A nanobody against a DUF6527 family protein

The surface this binder covers on its target, a DUF6527 family protein from Bacteroidota, combines strands and loops, with aromatic and aliphatic side chains set among charged ones. All structures and outcomes here come from computer prediction, with nothing measured at the bench.

Target sequence: MMKFKHVFMTEIPQDPEQGILYVSIQYKVVVHLCACGCKNKVVTRLSPKDWELTFDGNGITLYPSIGNWNFKCQSHYWVKNNSIIDINDKPKVEKRKKKNFFSFFKLF

Starting nanobody: QVQLVESGGGVVQAGGSLRLSCAASGSISDIYLSAWYRQAPGNVRRLVAAIFSGDGSTNYEDSVRGRFTISRDNAENTVSLQMNSLKPEDTAIYYCNVLYGLPGSRLLGESWGQGTQVTVSS

Predicted complex (target, then binder):
């Protein structure tokens, strides 16, 4: 299981480094080099219809999974709390709802 | 990969104007973000202006705000940069950059132009 670093920035990086998630809130994208090492640039659009970004103060989670079907590597993985979790062609992903820590877990 | 072709660069005197244009070759089905960057000798490439295709919102580098205007023509699939009140400090190679929808994917593609020289003389 591979762990990336993350950087919040405004501009889209010209030459991103392997192992870094570049998060642009202003441009509503997350950019990284493919986790497989092929150096292809992966650009995920943040929108209600594309990818949802969750930041818990410590790490970046993207939902749903990332399928790089246009790359020769055909890599397919989750980004969860900066960790890359490879998946074996199981594209069905249950949509997670954000939970209010106060109202749900602290009361039960 | 989509090719981008910039045009409109050249030599102009300080205080003058130029209009840069960037056209995509081939079919781009969905442009998300269009931008102009510039690179002066010995420096990194820096954002000049960007425009979202969806809501038309823009962002400008502080040094060009009020002098430069980025615009998009959806019918011709082009992005332009109107540069007024040019200064010698605006001398650089200007690059077009586009984020666009990939067919059959929710991922975005990215393309850069090869650049067009703008030289502003005193």
């Amino acid at each position: 299981m591979m762990k990336f670093k993350h950087v919040f920035m405004t501009e889209i990086p010209q030459d991103p480094e392997q192992g870094i998630l570049y998060v642009s809130i202003q441009y509503k994208v997350v950019v990284h080099l493919c986790a497989c090492g092929c150096k292809n640039k992966v650009v995920t659009r943040l929108s209600p219809k594309d990818w949802e970004l969750t930041f818990d103060g410590n790490g970046i989670t993207l939902y749903p999974s990332i399928g790089n079907w246009n790359f020769k590597c055909q890599s397919h993985y989750w980004v969860k709390n900066n960790s890359i979790i490879d998946i074996n062609d199981k594209p069905k992903v249950e949509k997670r709802k954000k939970k209010n820590f106060f109202s749900f877990f602290k009361l039960f | 990969q989509v090719q981008l072709v910039e045009s409109g660069g050249g030599v102009v005197q300080a205080g003058g104007s130029l209009r840069l244009s960037c056209a995509a070759s081939g079919s781009i089905s969905d442009i998300y973000l269009s931008a102009w960057y510039r690179q002066a000798p010995g420096n990194v490439r820096r954002l000049v202006a960007a425009i979202f295709s969806g809501d038309g919102s823009t962002n400008y580098e502080d040094s060009v705000r009020g002098r430069f205007t980025i615009s998009r023509d959806n019918a011709e699939n082009t992005v332009s940069l109107q540069m007024n009140s040019l200064k010698p400090e605006d001398t650089a190679i200007y690059y077009c950059n586009v984020l666009y929808g990939l067919p059959g994917s929710r991922l975005l593609g990215e393309s850069w132009g090869q650049g067009t020289q703008v030289t502003v003389s005193s």

Numbering runs sequentially along each chain, without an antibody scheme. At the start, the binder's Leu33, Leu47, Ala50 and Phe52 surround target Tyr27, while its CDR1 residue Tyr32 hydrogen-bonds to the backbone of target Tyr27 and Lys28 and rests against Val29 and Arg45. CDR3 reaches target Lys41, Val43 and Trp51. Each trial makes swaps in the baseline, the best binder so far.

Logged F52T with L99A. Predicted affinity for the target: much worse. In the baseline, CDR2 Phe52 lies against target Tyr27 and CDR3 Leu99 grazes target Val29. The variant cannot be placed reliably. Both swaps remove nonpolar bulk, and either could be responsible.

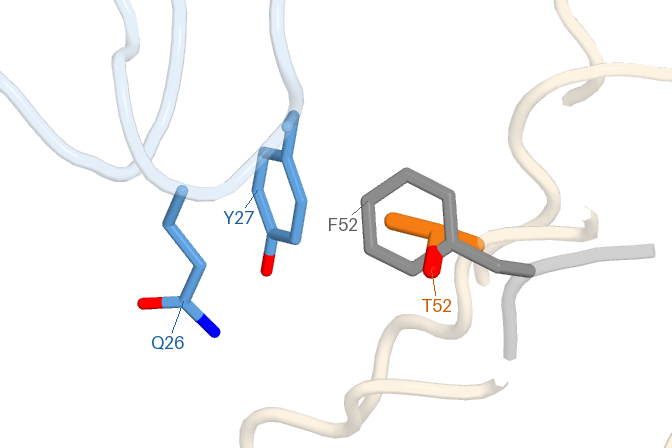
F52T near target Gln26 and Tyr27, with the old side chain gray, the new one orange and target residues blue. The close-ups each come from a single predicted structure, whose polar contacts are dashed; the description keeps to bonds found in a majority of the models.

The binder carrying L33T underperforms the baseline in predicted binding. CDR1 Leu33 touches target Tyr27, whereas threonine makes no lasting contact, probably being too short and polar to cover the ring. A new hydrogen bond from binder Arg106 to the backbone of target Asp50 does not compensate.

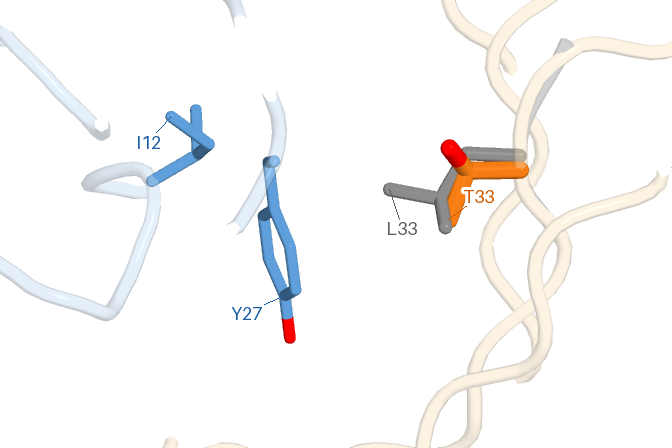
L33T near target Ile12 and Tyr27.

In the Y32R and R106Y variant, the modelled interaction is greatly weakened. The swaps replace Tyr32 and CDR3 Arg106, which bonds to the backbone of target Lys49 and leans on Trp51. No dependable pose emerges. Arginine at 32 might be repelled by target Arg45, but neither swap is tested alone.

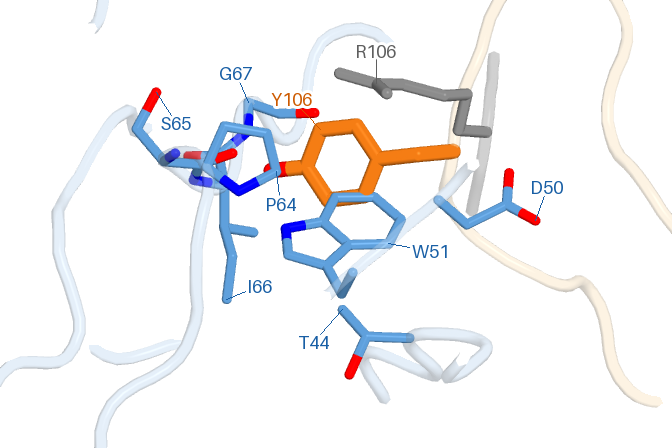
R106Y laid onto the baseline pose, near target Asp50, Trp51 and Pro64.

Consider D30R with Y32I. Relative to the baseline, predicted affinity is sharply lowered, and the placement becomes uncertain. CDR1 Asp30 has no steady contact to lose, while isoleucine lacks the ring and hydroxyl of Tyr32. That makes position 32 the likelier cause, though added positive charge near target Arg45 could contribute.

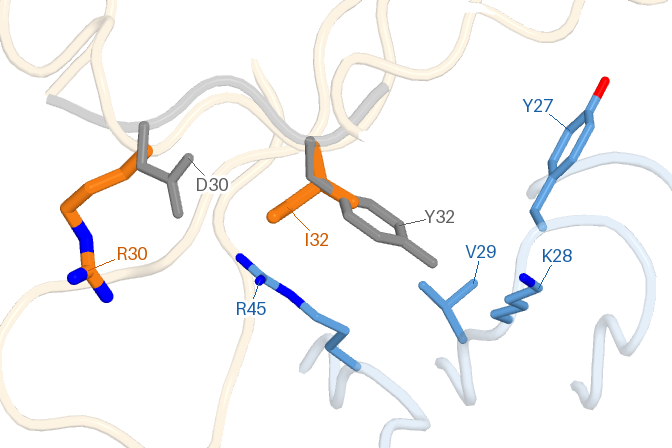
Y32I and D30R laid onto the baseline pose, near target Tyr27, Lys28, Val29 and Arg45.

The sequence containing A50M and F52T is predicted to bind much more loosely. In CDR2, Met50 touches target Tyr27 as alanine does, but Thr52 loses the phenylalanine's contact and the binder shifts. Extra bulk at 50 apparently cannot replace the ring at 52, and may itself displace the binder.

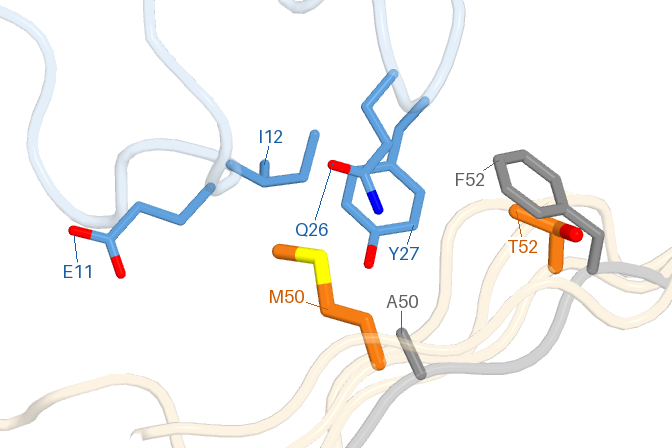
A50M and F52T near target Glu11, Ile12, Gln26 and Tyr27.

Logged R106L with L108A. Computed affinity: far worse, with no trustworthy pose. In the baseline, CDR3 Leu108 pairs its backbone with target Val43 and rests its side chain against Val43 and Arg45. Alanine would leave that surface largely uncovered, while leucine at 106 lacks arginine's hydrogen-bonding tip.

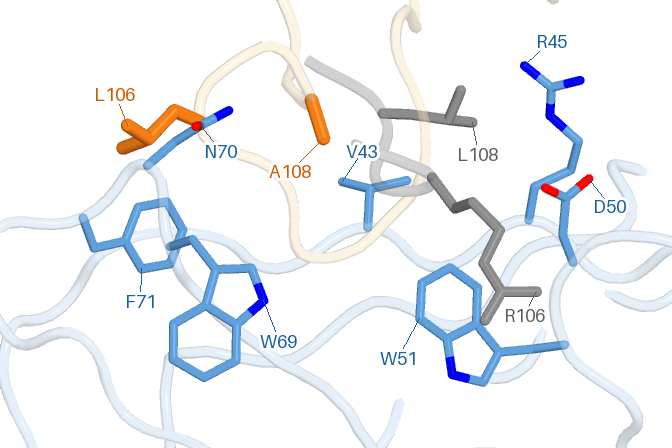
R106L and L108A laid onto the baseline pose, near target Val43, Arg45, Asp50 and Trp51.

With F52N and L108W, the binder falls far short of the baseline in predicted binding. Its position is unresolved. Asparagine offers target Tyr27 a small polar group in place of a ring, and tryptophan may be too large for leucine's space beside target Val43.

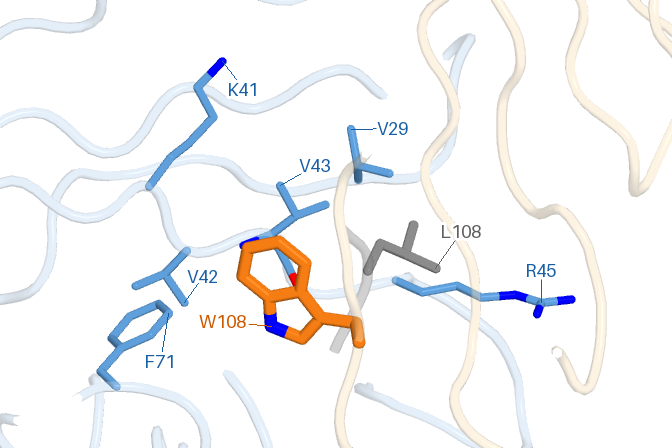
L108W near target Val29, Val43 and Arg45.

In the Y32E and S105Q variant, the predicted interaction is severely weakened and no reliable complex forms. CDR3 Ser105 only brushes target Asn70, so losing the tyrosine's packing and hydrogen bonds is the more obvious explanation, though the glutamine may also matter.

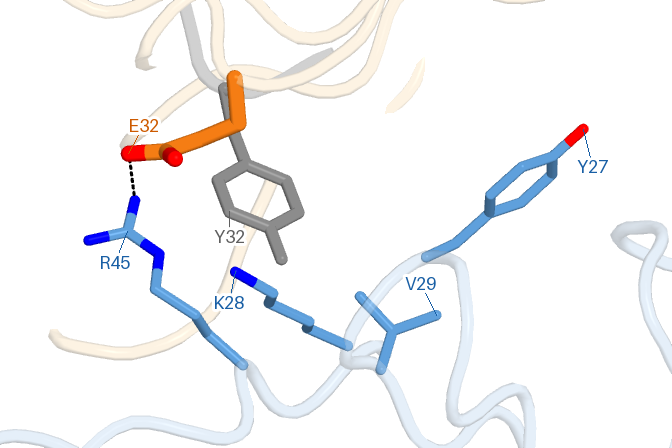
Y32E near target Tyr27, Lys28, Val29 and Arg45.

Consider F52V with L99E. Modelled affinity drops steeply, leaving the pose in doubt. Valine is nonpolar but has less reach toward target Tyr27 than phenylalanine, and glutamate would bring a charge close to the nonpolar target Val29.

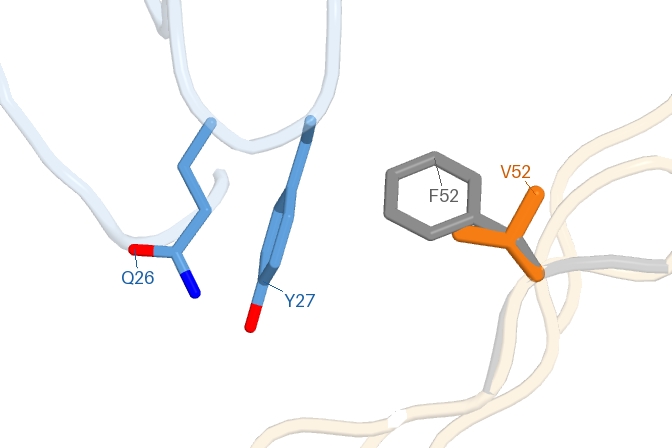
F52V laid onto the baseline pose, near target Gln26 and Tyr27.

The sequence containing F52W and L99V is expected to bind far more loosely. Again there is no settled pose, although both swaps keep their chemical class. Tryptophan may fit poorly against target Tyr27, or the shorter valine may withdraw support near target Val29.

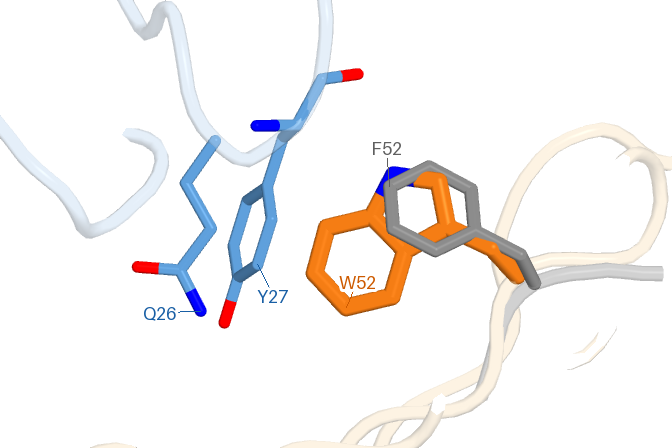
F52W laid onto the baseline pose, near target Gln26 and Tyr27.

Logged L108F with E110D. Predicted affinity: much worse, without a credible placement. In the baseline, CDR3 Glu110 forms a salt bridge with target Lys41. Aspartate keeps the charge but may not span the gap, and phenylalanine may crowd target Val43.

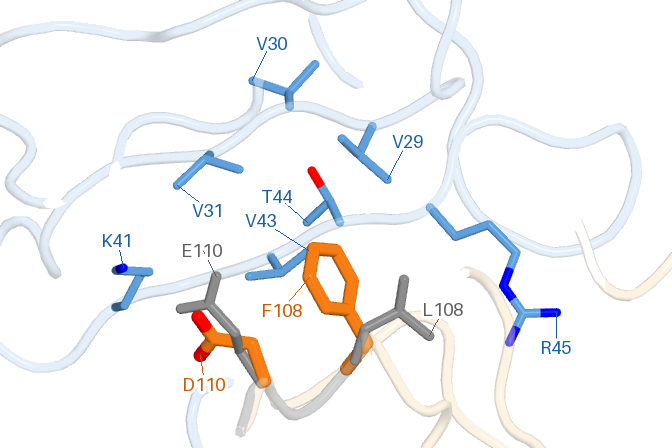
L108F and E110D laid onto the baseline pose, near target Val29, Lys41, Val43 and Arg45.

Carrying Y32E and P103Q, the binder underperforms the baseline in computed binding. Glu32 forms a salt bridge with target Arg45 but gives up the tyrosine's bonds to the target backbone and its contact with Val29. CDR3 Gln103 skims target Asn70 much as proline does. Charge pairing seems an incomplete substitute for the aromatic residue, although the loss is milder than when Y32E accompanies S105Q.

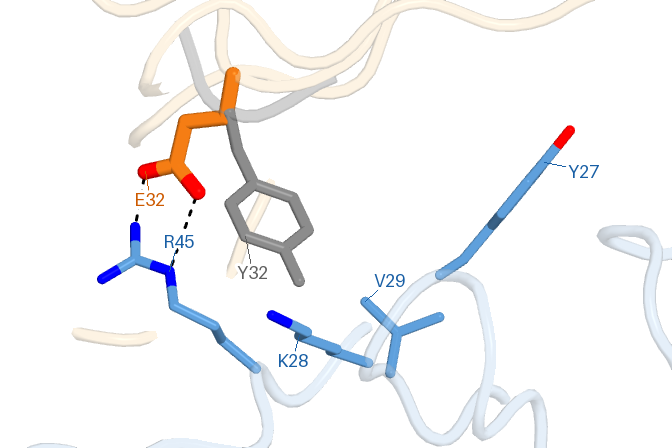
Y32E beside target Tyr27, Lys28, Val29 and Arg45.

In the Y32W variant, the predicted interaction is strengthened. Tryptophan keeps the hydrogen bond to the backbone of target Tyr27, trades the one to Lys28 for packing, and still covers Val29 and Arg45. Binder Asn59 gains a hydrogen bond to target Tyr27, and the backbone of binder Arg106 gains one to target Arg45. The broader ring plausibly covers this patch well while retaining a hydrogen-bond donor. Y32W enters the baseline.

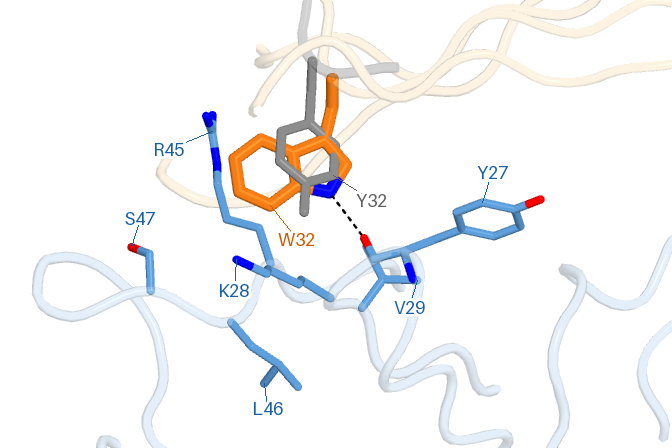
Y32W near target Tyr27, Lys28, Val29 and Arg45.

Consider L107P with G109Q, both in CDR3. Relative to the baseline, predicted affinity is raised. Leu107 touches target Thr44 and Trp51, whereas proline touches Val42 and Trp51. Gln109 hydrogen-bonds to target Asn70, where glycine has no stable contact. Framework Tyr37 now meets target Gln14, although binder Trp32 and Asn59 lose their bonds to target Tyr27. Both swaps may stiffen the loop around Leu108, but their contributions cannot be separated. Both carry forward.

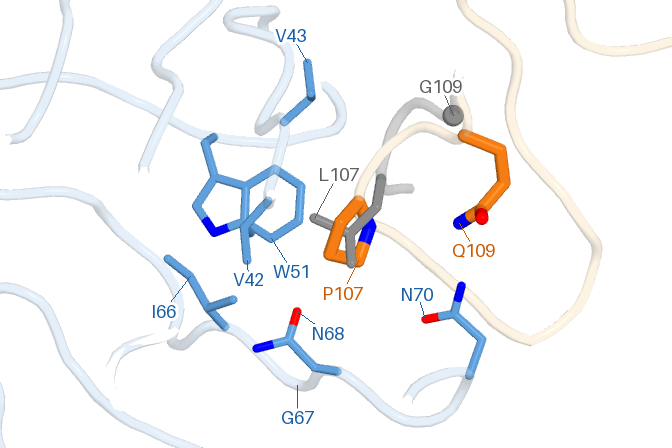
L107P and G109Q near target Val42, Val43, Trp51 and Asn70.

The sequence containing G101K and S105R is predicted to bind about as tightly as the baseline. CDR3 Gly101 hardly touches target Arg45, while lysine lies against that like charge and forms a salt bridge with target Asp50. Arg105 exchanges serine's bond to target Asn70 for bonds to the backbone of Lys49 and Asp50, and contacts Trp51 and Pro64. Binder Asp30 loses a salt bridge that the baseline now makes with target Arg45. Gains and costs seem to cancel, and neither swap is kept.

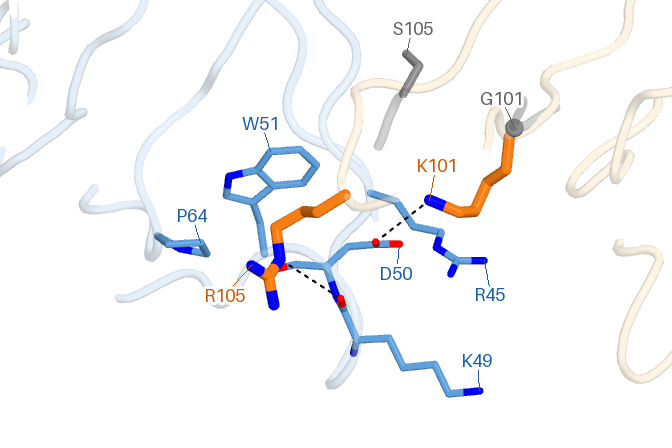
S105R and G101K near target Arg45, Lys49, Asp50, Trp51 and Pro64, with the old binder laid onto the new pose.

Logged L108I. Predicted affinity: far worse, and the binder no longer docks convincingly. This swap stands alone and changes shape without changing size. Isoleucine branches next to the backbone, which may disturb either the backbone pairing with target Val43 or the fit against Val43 and Arg45.

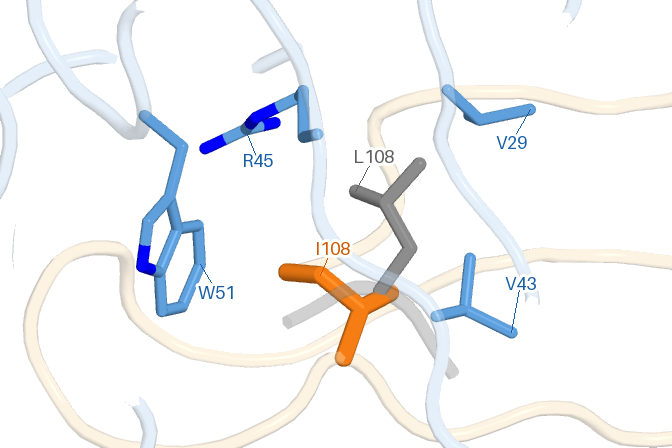
L108I near target Val29, Val43, Arg45 and Trp51.

The binder carrying G101L greatly underperforms the baseline in modelled binding. Leucine, like glycine, only grazes target Arg45, yet binder Ala50, Phe52 and Ser105 lose contacts with target Tyr27, Lys28 and Asn70, respectively. The local contact does not explain this. Since lysine is tolerated here alongside S105R, bulk alone is an unlikely cause; leucine may unsettle the loop without offering a compensating salt bridge.

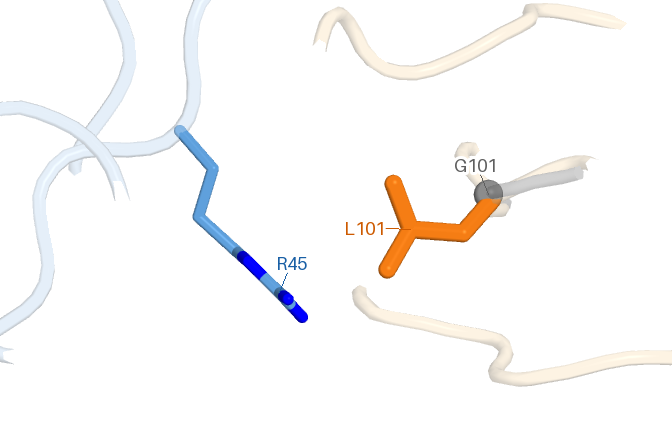
G101L near target Arg45.

In the W32Y and L102P variant, the computed interaction is strengthened. Trp32 by now only rests against target Lys28 and Arg45, and the restored tyrosine regains the bonds to the backbone of Tyr27 and Lys28. In CDR3, Leu102 has no persistent contact, whereas the backbones of Pro102 and Gly101 both bond to target Arg45. Binder Gly104 also pairs with the backbone of target Lys49, while binder Asp30 loses its salt bridge. Proline may hold the loop in a suitable shape, though neither swap is isolated. Both are kept.

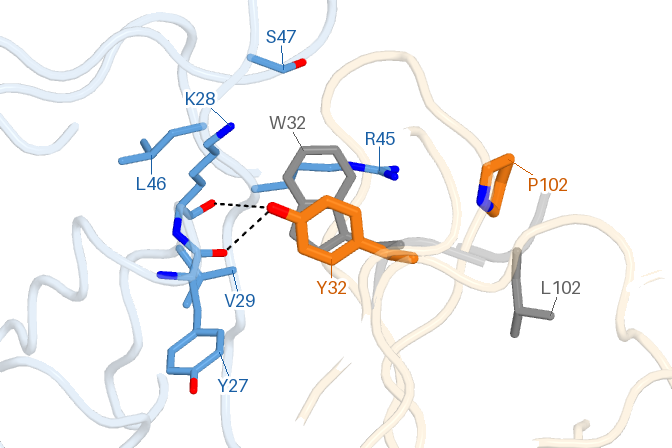
W32Y and L102P near target Tyr27, Lys28, Val29 and Arg45.

This variant is the best overall. It differs from the start by L102P, L107P and G109Q, has a confidently modelled interface, and is predicted to bind far better.

Final nanobody: QVQLVESGGGVVQAGGSLRLSCAASGSISDIYLSAWYRQAPGNVRRLVAAIFSGDGSTNYEDSVRGRFTISRDNAENTVSLQMNSLKPEDTAIYYCNVLYGPPGSRPLQESWGQGTQVTVSS

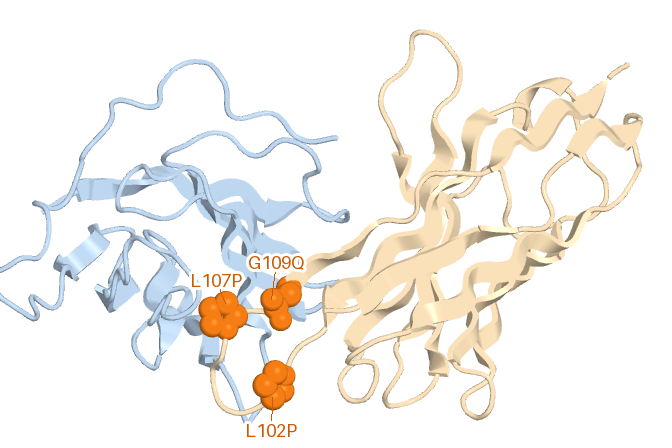
The final complex, with the target pale blue, the binder pale orange and side chains that differ from the start as orange spheres.

The predictions favor a binder that surrounds target Tyr27 with nonpolar residues, here Leu33, Leu47, Ala50 and Phe52. Threonine at 33 is unfavorable, as is every replacement at 52, though those all come paired with other swaps. Binder position 32 is best served by an aromatic hydrogen-bond donor, tyrosine or tryptophan depending on the accompanying CDR3, while variants with charged or aliphatic residues there fare worse. At the edges, framework Tyr37 and Trp112 meet target Gln14, and binder Glu110 pairs with target Lys41.

In CDR3, the predictions favor leucine specifically at 108, against target Val43 and Arg45, with even isoleucine to be avoided. They also favor a loop with prolines at 102 and 107, which presents its backbone to target Arg45, Lys49 and Asp50 and sets Pro107 against target Val42 and Trp51. Gln109 comes with that loop but keeps no steady target contact in the final model. Leucine at 101 is best avoided, and the added positive charges at 101 and 105 together bring no predicted gain.